# Varying an antibody Fv against an Aeromonas lecithin retinol acyltransferase family protein

The target was a lecithin retinol acyltransferase family protein from Aeromonas.

Target sequence: MPLLQPGDHLVSPRTGYQHHGLYLGDHQVIHYQGFSAGELSGQITITSLAEFCQEHDYHIQHHETRAYNREDSMDRAYSRLGETHYSTLFNNCEHFVLWCIVSPPM

Starting Fv, with its heavy and light chains each numbered sequentially: VH: EVQLVQSGAEVKKPGESLKISCKGSGYDFTDSAIGWVRQMPGKGLEWMGIIFPLTNKIRYSPSFQGQVTISADKSITTAYLQWSSLKASDTAMYYCARLDYRNRDMYWGQGTLVTVSS VL: DIVMTQTPLSSPVTLGQPASISCRSSQSLLNDDGKNYLSWLQQRPGQPPRLLIYDASNRASGVPDRFSGSGAGTDFTLKISRVEAEDVGVYYCMQNLTLLITFGGGTKVEIK

Folding the sequences together gives this model.
């Protein structure tokens, strides 16, 4: 079992896709939720790690370089908490996490 | 009905400690953030910092970092603002504000007047 | 920090006439969700602030339609179409694009 640190990029497999989240510490994950549940729109929300995984495994996706350190990545994630209708429905969860870690400001 | 009820006015001397409170009701306390705002007599609004009670994430404004402590107790739906050693320059009105994630609404407490005189 | 600059500092207005308040930010407040994260607050004498406008142009619940917000990017305006006695107070713009929320310096609206 990998040692989790706040700001880690988490990936949990699903049937036909992978779910992405940003670990906040204390067994909490911020992620775009609702995509995999067939919802018309999702929302950036905080859930438990268990709810993020939904009985699947997870792994840490490592980043050799970060545009934003762990604290800044988490600040970026919190600044979008509650946001709906993210830009791309197919990979909204991955897009959100990459925006927090590696994407420059728009 | 959403309500933020703050603790009563305080009269203190320099060097004393103080902890003021902001109790939320009428909503899910963990679905919001709580911000603290200072208004010195006759002056405008100054953001002090924000707490997310769900995770205890705290972000201070730079000019208040190390000057105050923000905290929350989810079990009694209450946020706090605390000084370890008050200064006369801390004399001000202090507001808490609820920031609702879902609809970007903002609700304000009634304010707590803090007077610090030597 | 995102600096918010309001003009004018004081706006004495004849009852029933319009008022207009400007706010400029040092950075664009446009988020990649297409919204401008600019709010307007009203503070009546002796009262806490009250949200009037969010996302630059949306009236908060219970706010009369004589209040309107406009603008985008770095330049924003609050308009009161017909000032009433109850509109006396100080108006603040506020950005909440980041966790480091900042306010404009305030504009005092008063009846002359």
């Amino acid at each position: 079992m990998p040692l989790l640190q706040p700001g880690d990029h988490l990936v949990s497999p699903r049937t036909g896709y992978q779910h992405h989240g940003l670990y906040l510490g204390d067994h909490q994950v911020i992620h775009y939720q609702g995509f995999s549940a067939g919802e018309l729109s999702g929302q950036i929300t905080i859930t438990s790690l268990a709810e993020f995984c939904q009985e699947h495994d997870y792994h840490i996706q490592h980043h050799e370089t970060r545009a934003y350190n762990r604290e800044d990545s988490m600040d970026r994630a919190y600044s979008r908490l509650g946001e709906t209708h993210y830009s791309t429905l197919f990979n909204n969860c991955e897009h959100f996490v990459l925006w927090c870690i590696v994407s420059p400001p728009m | 009905e959403v309500q933020l009820v703050q603790s009563g006015a305080e009269v203190k001397k320099p060097g004393e400690s103080l902890k003021i409170s902001c109790k939320g009701s009428g909503y899910d306390f963990t679905d919001s953030a709580i911000g603290w705002v200072r208004q010195m007599p006759g002056k405008g609004l100054e953001w002090m910092g924000i707490i997310f009670p769900l995770t205890n994430k705290i972000r201070y404004s730079p000019s208040f970092q190390g000057q105050v402590t923000i905290s929350a107790d989810k079990s009694i739906t209450t946020a706090y603002l605390q000084w370890s050693s008050l200064k006369a320059s801390d004399t001000a009105m202090y507001y808490c504000a609820r920031l609702d994630y879902r609809n970007r609404d903002m609700y304000w407490g009634q304010g707590t007047l803090v007077t610090v005189s030597s | 920090d995102i600096v918010m600059t309001q003009t004018p500092l004081s706006s004495p207005v004849t009852l029933g006439q319009p008022a207009s308040i400007s706010c400029r930010s040092s950075q664009s407040l446009l988020n990649d969700d297409g919204k401008n994260y600019l709010s307007w607050l009203q503070q009546r004498p002796g009262q806490p602030p009250r949200l009037l406008i969010y996302d630059a142009s949306n009236r908060a619940s219970g706010v009369p339609d004589r209040f309107s917000g406009s603008g985008a990017g770095t330049d924003f305006t609050l308009k009161i179409s017909r000032v009433e006695a109850e509109d006396v107070g100080v108006y603040y713009c506020m950005q909440n694009l980041t966790l480091l929320i900042t306010f404009g310096g305030g504009t005092k609206v008063e009846i002359k």

All structures and shifts in binding described here came from computation, and none was measured.

## Heavy 57 and light 99 along the target helix

Trial 1 made the change heavy K57L in CDR-H2. The lysine formed salt bridges with target E71 and D75 and lay against target Y78. The variant was predicted to bind far worse than the start, which remained the current lead. It could not be placed reliably on the target, perhaps because leucine offered the two carboxylates neither a positive charge nor a hydrogen bond.

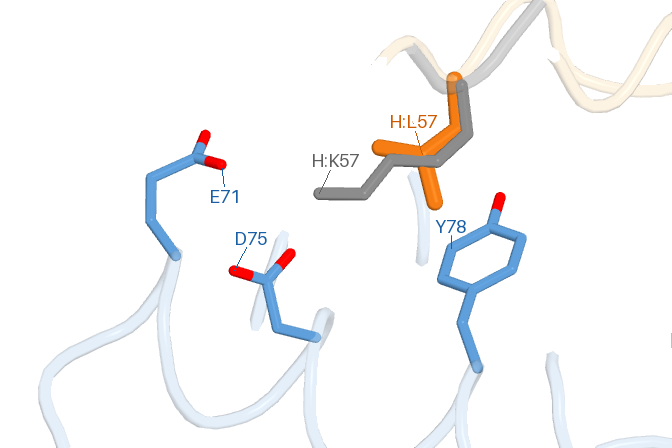
Heavy K57L laid onto the earlier design's pose, with the old side chain in gray, the new one in orange and target E71, D75 and Y78 in blue. Only one of the repeated predictions is pictured each time, with dashes for its possible hydrogen bonds; only those that persist from model to model count as bonds in the text.

Trial 2 tested light L99H in CDR-L3, where the leucine rested on target D75, Y78 and S79. This change was expected to hurt greatly and was dropped. No dependable model of the complex emerged. A flat, polar imidazole may have fitted this face of the helix poorly compared with a branched hydrocarbon.

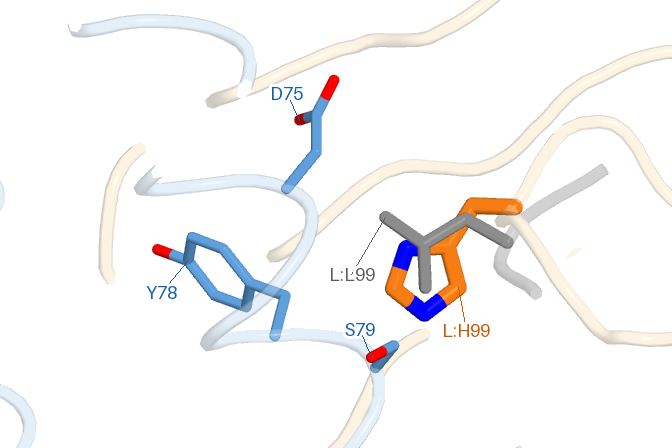
Light L99H beside target D75, Y78 and S79.

Trial 3, heavy K57M, again replaced the lysine that paired with target E71 and D75 and touched Y78. It underperformed the current lead by a wide margin in silico, so lysine stayed. The binding geometry was uncertain, but methionine is long and flexible like lysine, which suggested that reach could not make up for the missing amino group.

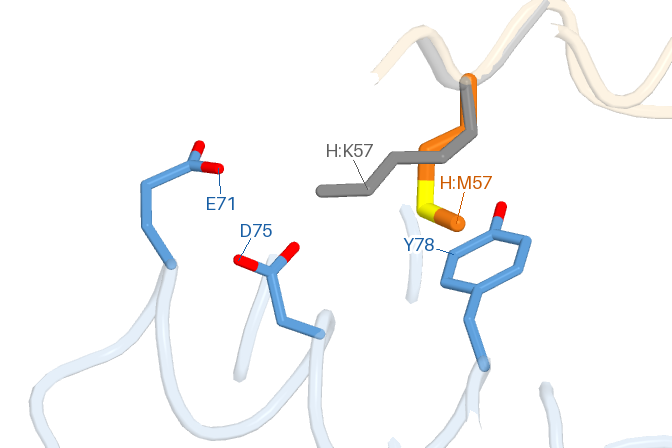
Heavy K57M laid onto the earlier design's pose, near target E71, D75 and Y78.

In trial 4, heavy K57Y exchanged the same lysine, with its salt bridges to target E71 and D75, for an aromatic residue. The variant was predicted to bind better and became the current lead. The tyrosine hydrogen-bonded to the backbone of target E71 and D75 and to the D75 side chain, and it lay against target M74 and Y78. Heavy R59 also settled against target D75. The position apparently did not require a charge, provided that its side chain could donate a hydrogen bond, and the ring probably added useful packing.

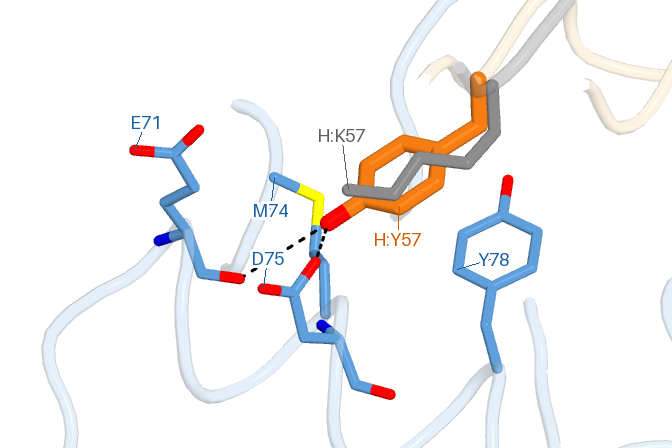
Heavy K57Y among target E71, M74, D75 and Y78.

Trial 5 introduced heavy Y57E, removing the ring that touched target M74 and Y78 and its hydrogen bonds to E71 and D75. By the score it was far inferior, and tyrosine was kept. The model gave no trustworthy placement. A likely cause was repulsion between the glutamate and the two acidic target residues.

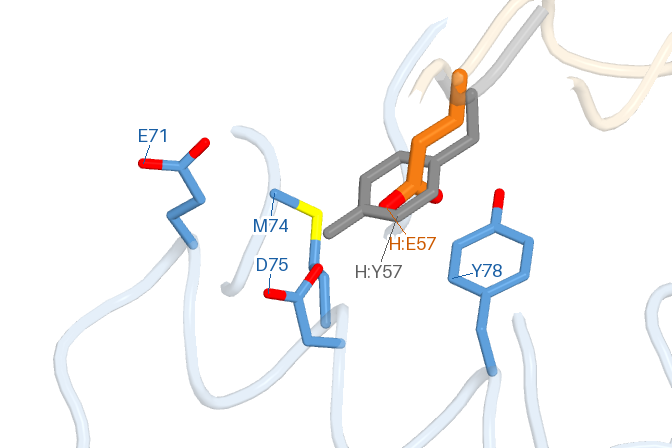
Heavy Y57E laid onto the earlier design's pose, with target E71, M74, D75 and Y78.

Trial 6, light L99G, deleted the side chain that covered target D75, Y78 and S79. Binding was predicted to be much worse, and leucine was retained. New contacts could not be assigned with confidence. Together with the histidine variant, this suggested that the site needed nonpolar bulk of a suitable shape.

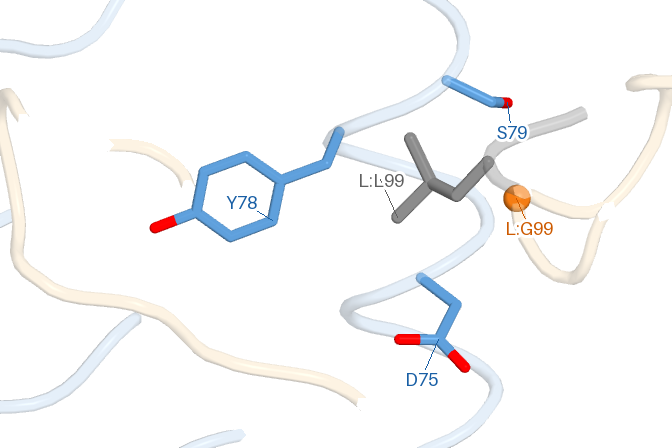
Light L99G beside target D75, Y78 and S79.

## The CDR-H2 and CDR-L1 contacts

Trial 7 made the change heavy L54N, at a leucine that leaned on target I46 in a strand. The variant underperformed in silico and was set aside. Asparagine only grazed target Q28 and I46, so the polar amide had probably given up a hydrophobic contact without gaining a firm hydrogen bond in return.

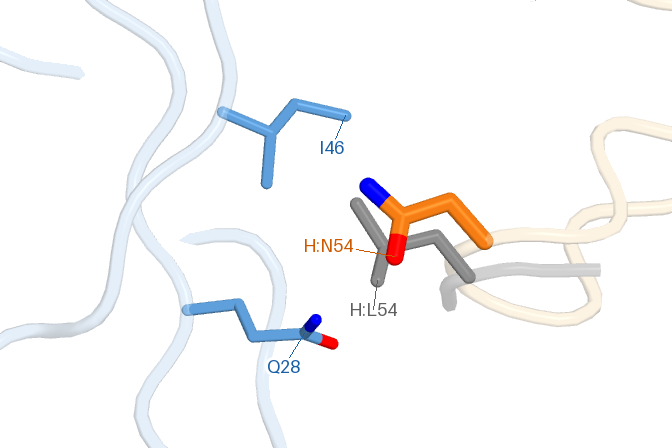
Heavy L54N near target Q28 and I46.

Trial 8 tested light N31R in CDR-L1, where the asparagine hydrogen-bonded to target E83. It outperformed the current lead in silico and was carried forward with heavy K57Y. Arginine formed a salt bridge with target E83, hydrogen-bonded to the backbone of target S79 and lay along target R80. These interactions appeared to outweigh the cost of bringing two arginines close together.

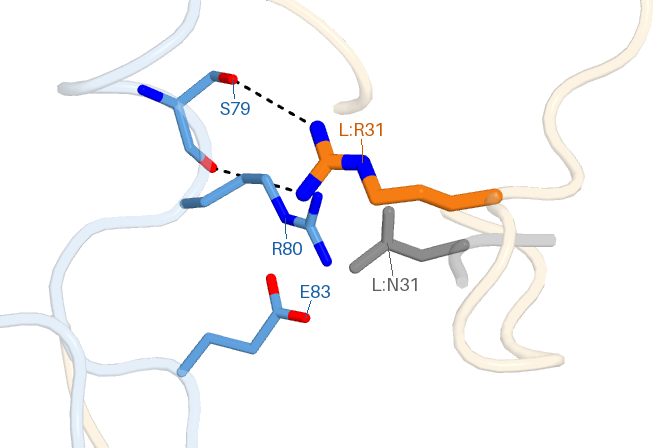
Light N31R with target S79, R80 and E83.

In trial 9, heavy T55L replaced a threonine that touched target I46 and hydrogen-bonded to target Y78. The change was expected to hurt and was not kept. Leucine met target L24 and Q28 instead, and light R31 lost its bond to the backbone of target S79. The new packing probably did not repay the loss of the threonine's hydroxyl and its fit against target I46.

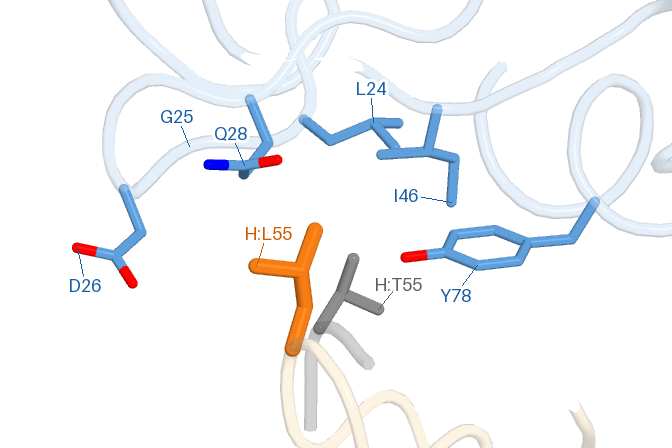
Heavy T55L among target L24, G25, D26, Q28, I46 and Y78.

Trial 10 reversed a charge with heavy R59E. The arginine had rested against target D75 and formed a salt bridge with it. The variant was predicted to bind far worse, leaving the current lead in place. Its position on the target was unresolved, but the result echoed heavy Y57E: a carboxylate facing this acidic stretch of helix was probably repelled.

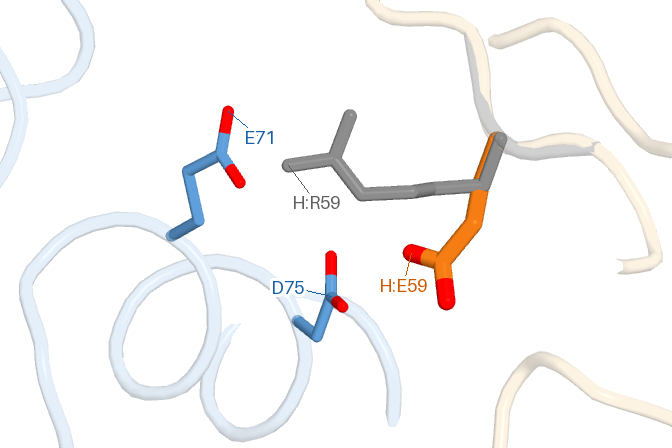
Heavy R59E laid onto the earlier design's pose, near target E71 and D75.

Trial 11, heavy F52M, removed a ring seated on target Y78 and L81. It was greatly inferior by the score, and phenylalanine stayed. Methionine still touched target Y78 but no longer L81. Elsewhere, heavy Y57 lost its hydrogen bond to the target D75 side chain and light L99 lost contact with target S79. Heavy R59 gained packing and a backbone hydrogen bond at target E71, plus a salt bridge with target D72. These scattered shifts suggested that the rigid ring had helped to seat the whole interface.

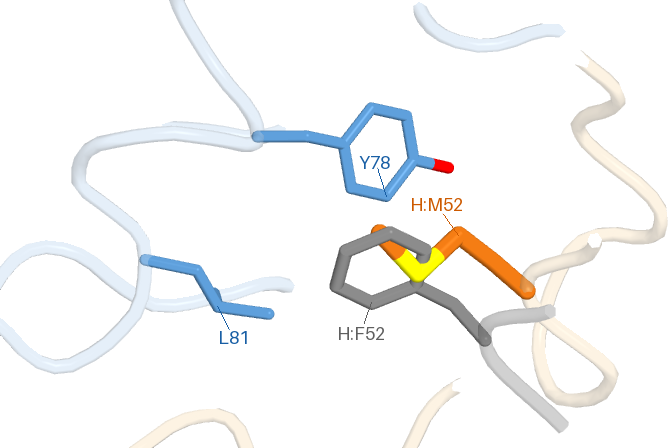
Heavy F52M beside target Y78 and L81.

Trial 12 introduced light D33N, at an aspartate lying near another negative charge, target E83. The variant was superior by the score and became the current lead. Asparagine only brushed target E83 and H85. The benefit therefore probably came from relieving repulsion, since the amide kept roughly the size of aspartate while shedding its charge.

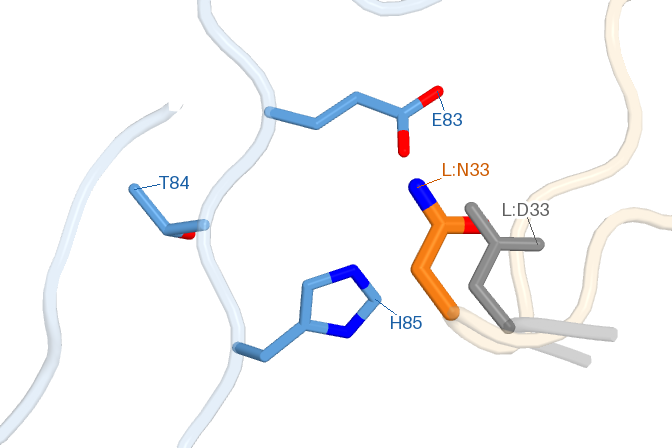
Light D33N near target E83, T84 and H85.

Trial 13 tested heavy T55I. In the current lead, the threonine touched target Q28 and I46 and hydrogen-bonded to Y78. Predicted binding was worse, so threonine remained. Isoleucine contacted target L24, D26, Q28 and Y78, but lacked both the hydrogen bond and the I46 contact. Because isoleucine shares threonine's beta branching, the two substitutions here pointed to the hydroxyl, the small size or both as the useful features.

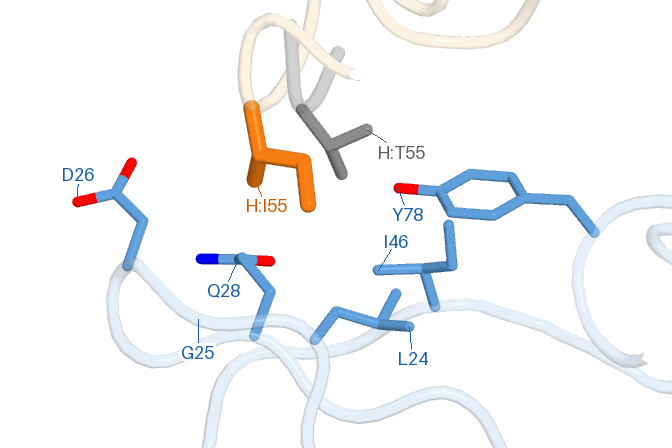
Heavy T55I among target L24, G25, D26, Q28, I46 and Y78.

## Heavy 102 in CDR-H3 and light 30 in CDR-L1

Trial 14 made the change heavy R102K, at an arginine in glancing contact with target Q43 and G82. The variant was predicted to bind about as well as the current lead and was not adopted. Lysine only skimmed target Q43. Swapping one positive side chain for another at so loose a contact probably altered little.

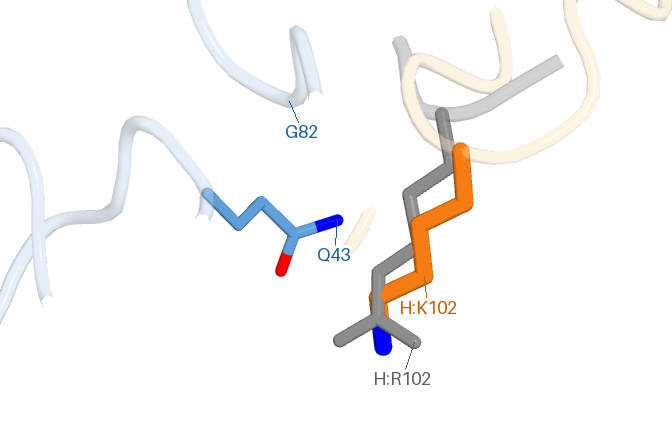
Heavy R102K near target Q43 and G82.

Trial 15, light L30F, replaced a leucine that had no consistent contact with the target. It came out about level in silico, and the current lead stood. Phenylalanine likewise found no lasting partner, which presumably explained the lack of effect.

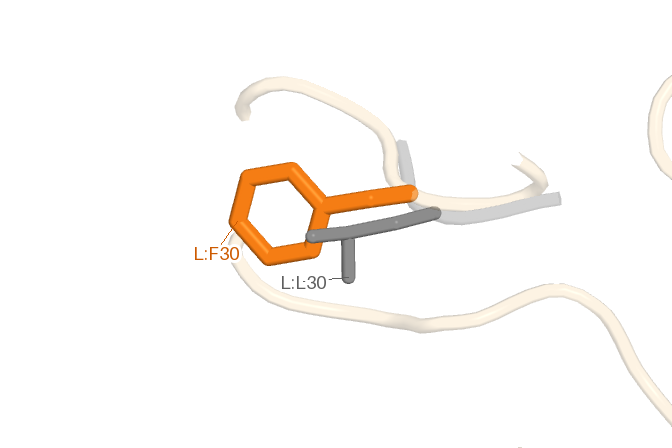
Light L30F, with no target residue close enough to be drawn.

## The interface as a whole

The best design combined heavy K57Y with light N31R/D33N. It was predicted to bind far better than the start, and its interface was modelled with confidence.

Final Fv: VH: EVQLVQSGAEVKKPGESLKISCKGSGYDFTDSAIGWVRQMPGKGLEWMGIIFPLTNYIRYSPSFQGQVTISADKSITTAYLQWSSLKASDTAMYYCARLDYRNRDMYWGQGTLVTVSS VL: DIVMTQTPLSSPVTLGQPASISCRSSQSLLRDNGKNYLSWLQQRPGQPPRLLIYDASNRASGVPDRFSGSGAGTDFTLKISRVEAEDVGVYYCMQNLTLLITFGGGTKVEIK

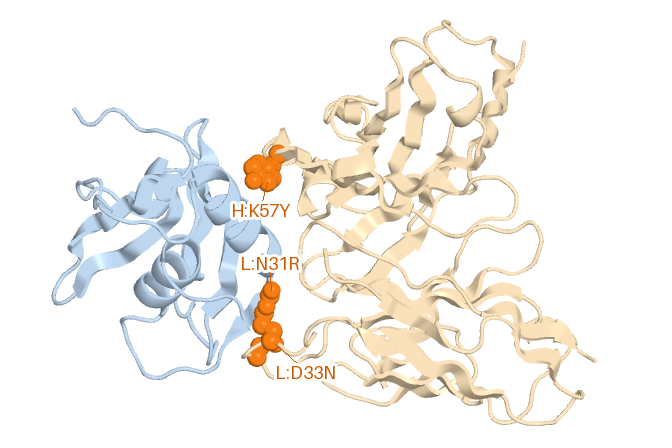
The whole final complex, with the target in pale blue, the binder in pale orange and the side chains that differ from the start as orange spheres.

The predictions favored a nonpolar core around target Y78, with an aromatic ring at heavy 52 reaching target L81 and leucine at light 99 against the helix. Heavy Y101 also covered target L81, although it was never varied. Beside target I46, they preferred a hydrophobic side chain at heavy 54 and a small, hydroxyl-bearing one at heavy 55.

Around this core, they favored partners suited to the target's acidic residues. Target E71 and D75 were best matched by tyrosine at heavy 57 and arginine at heavy 59, and target E83 by arginine at light 31 with a neutral amide at light 33. They disfavored negative charge near either acidic site, side chains unable to donate a hydrogen bond at heavy 57, larger aliphatic residues at heavy 55, and the loss of close nonpolar packing at heavy 52, heavy 54 or light 99.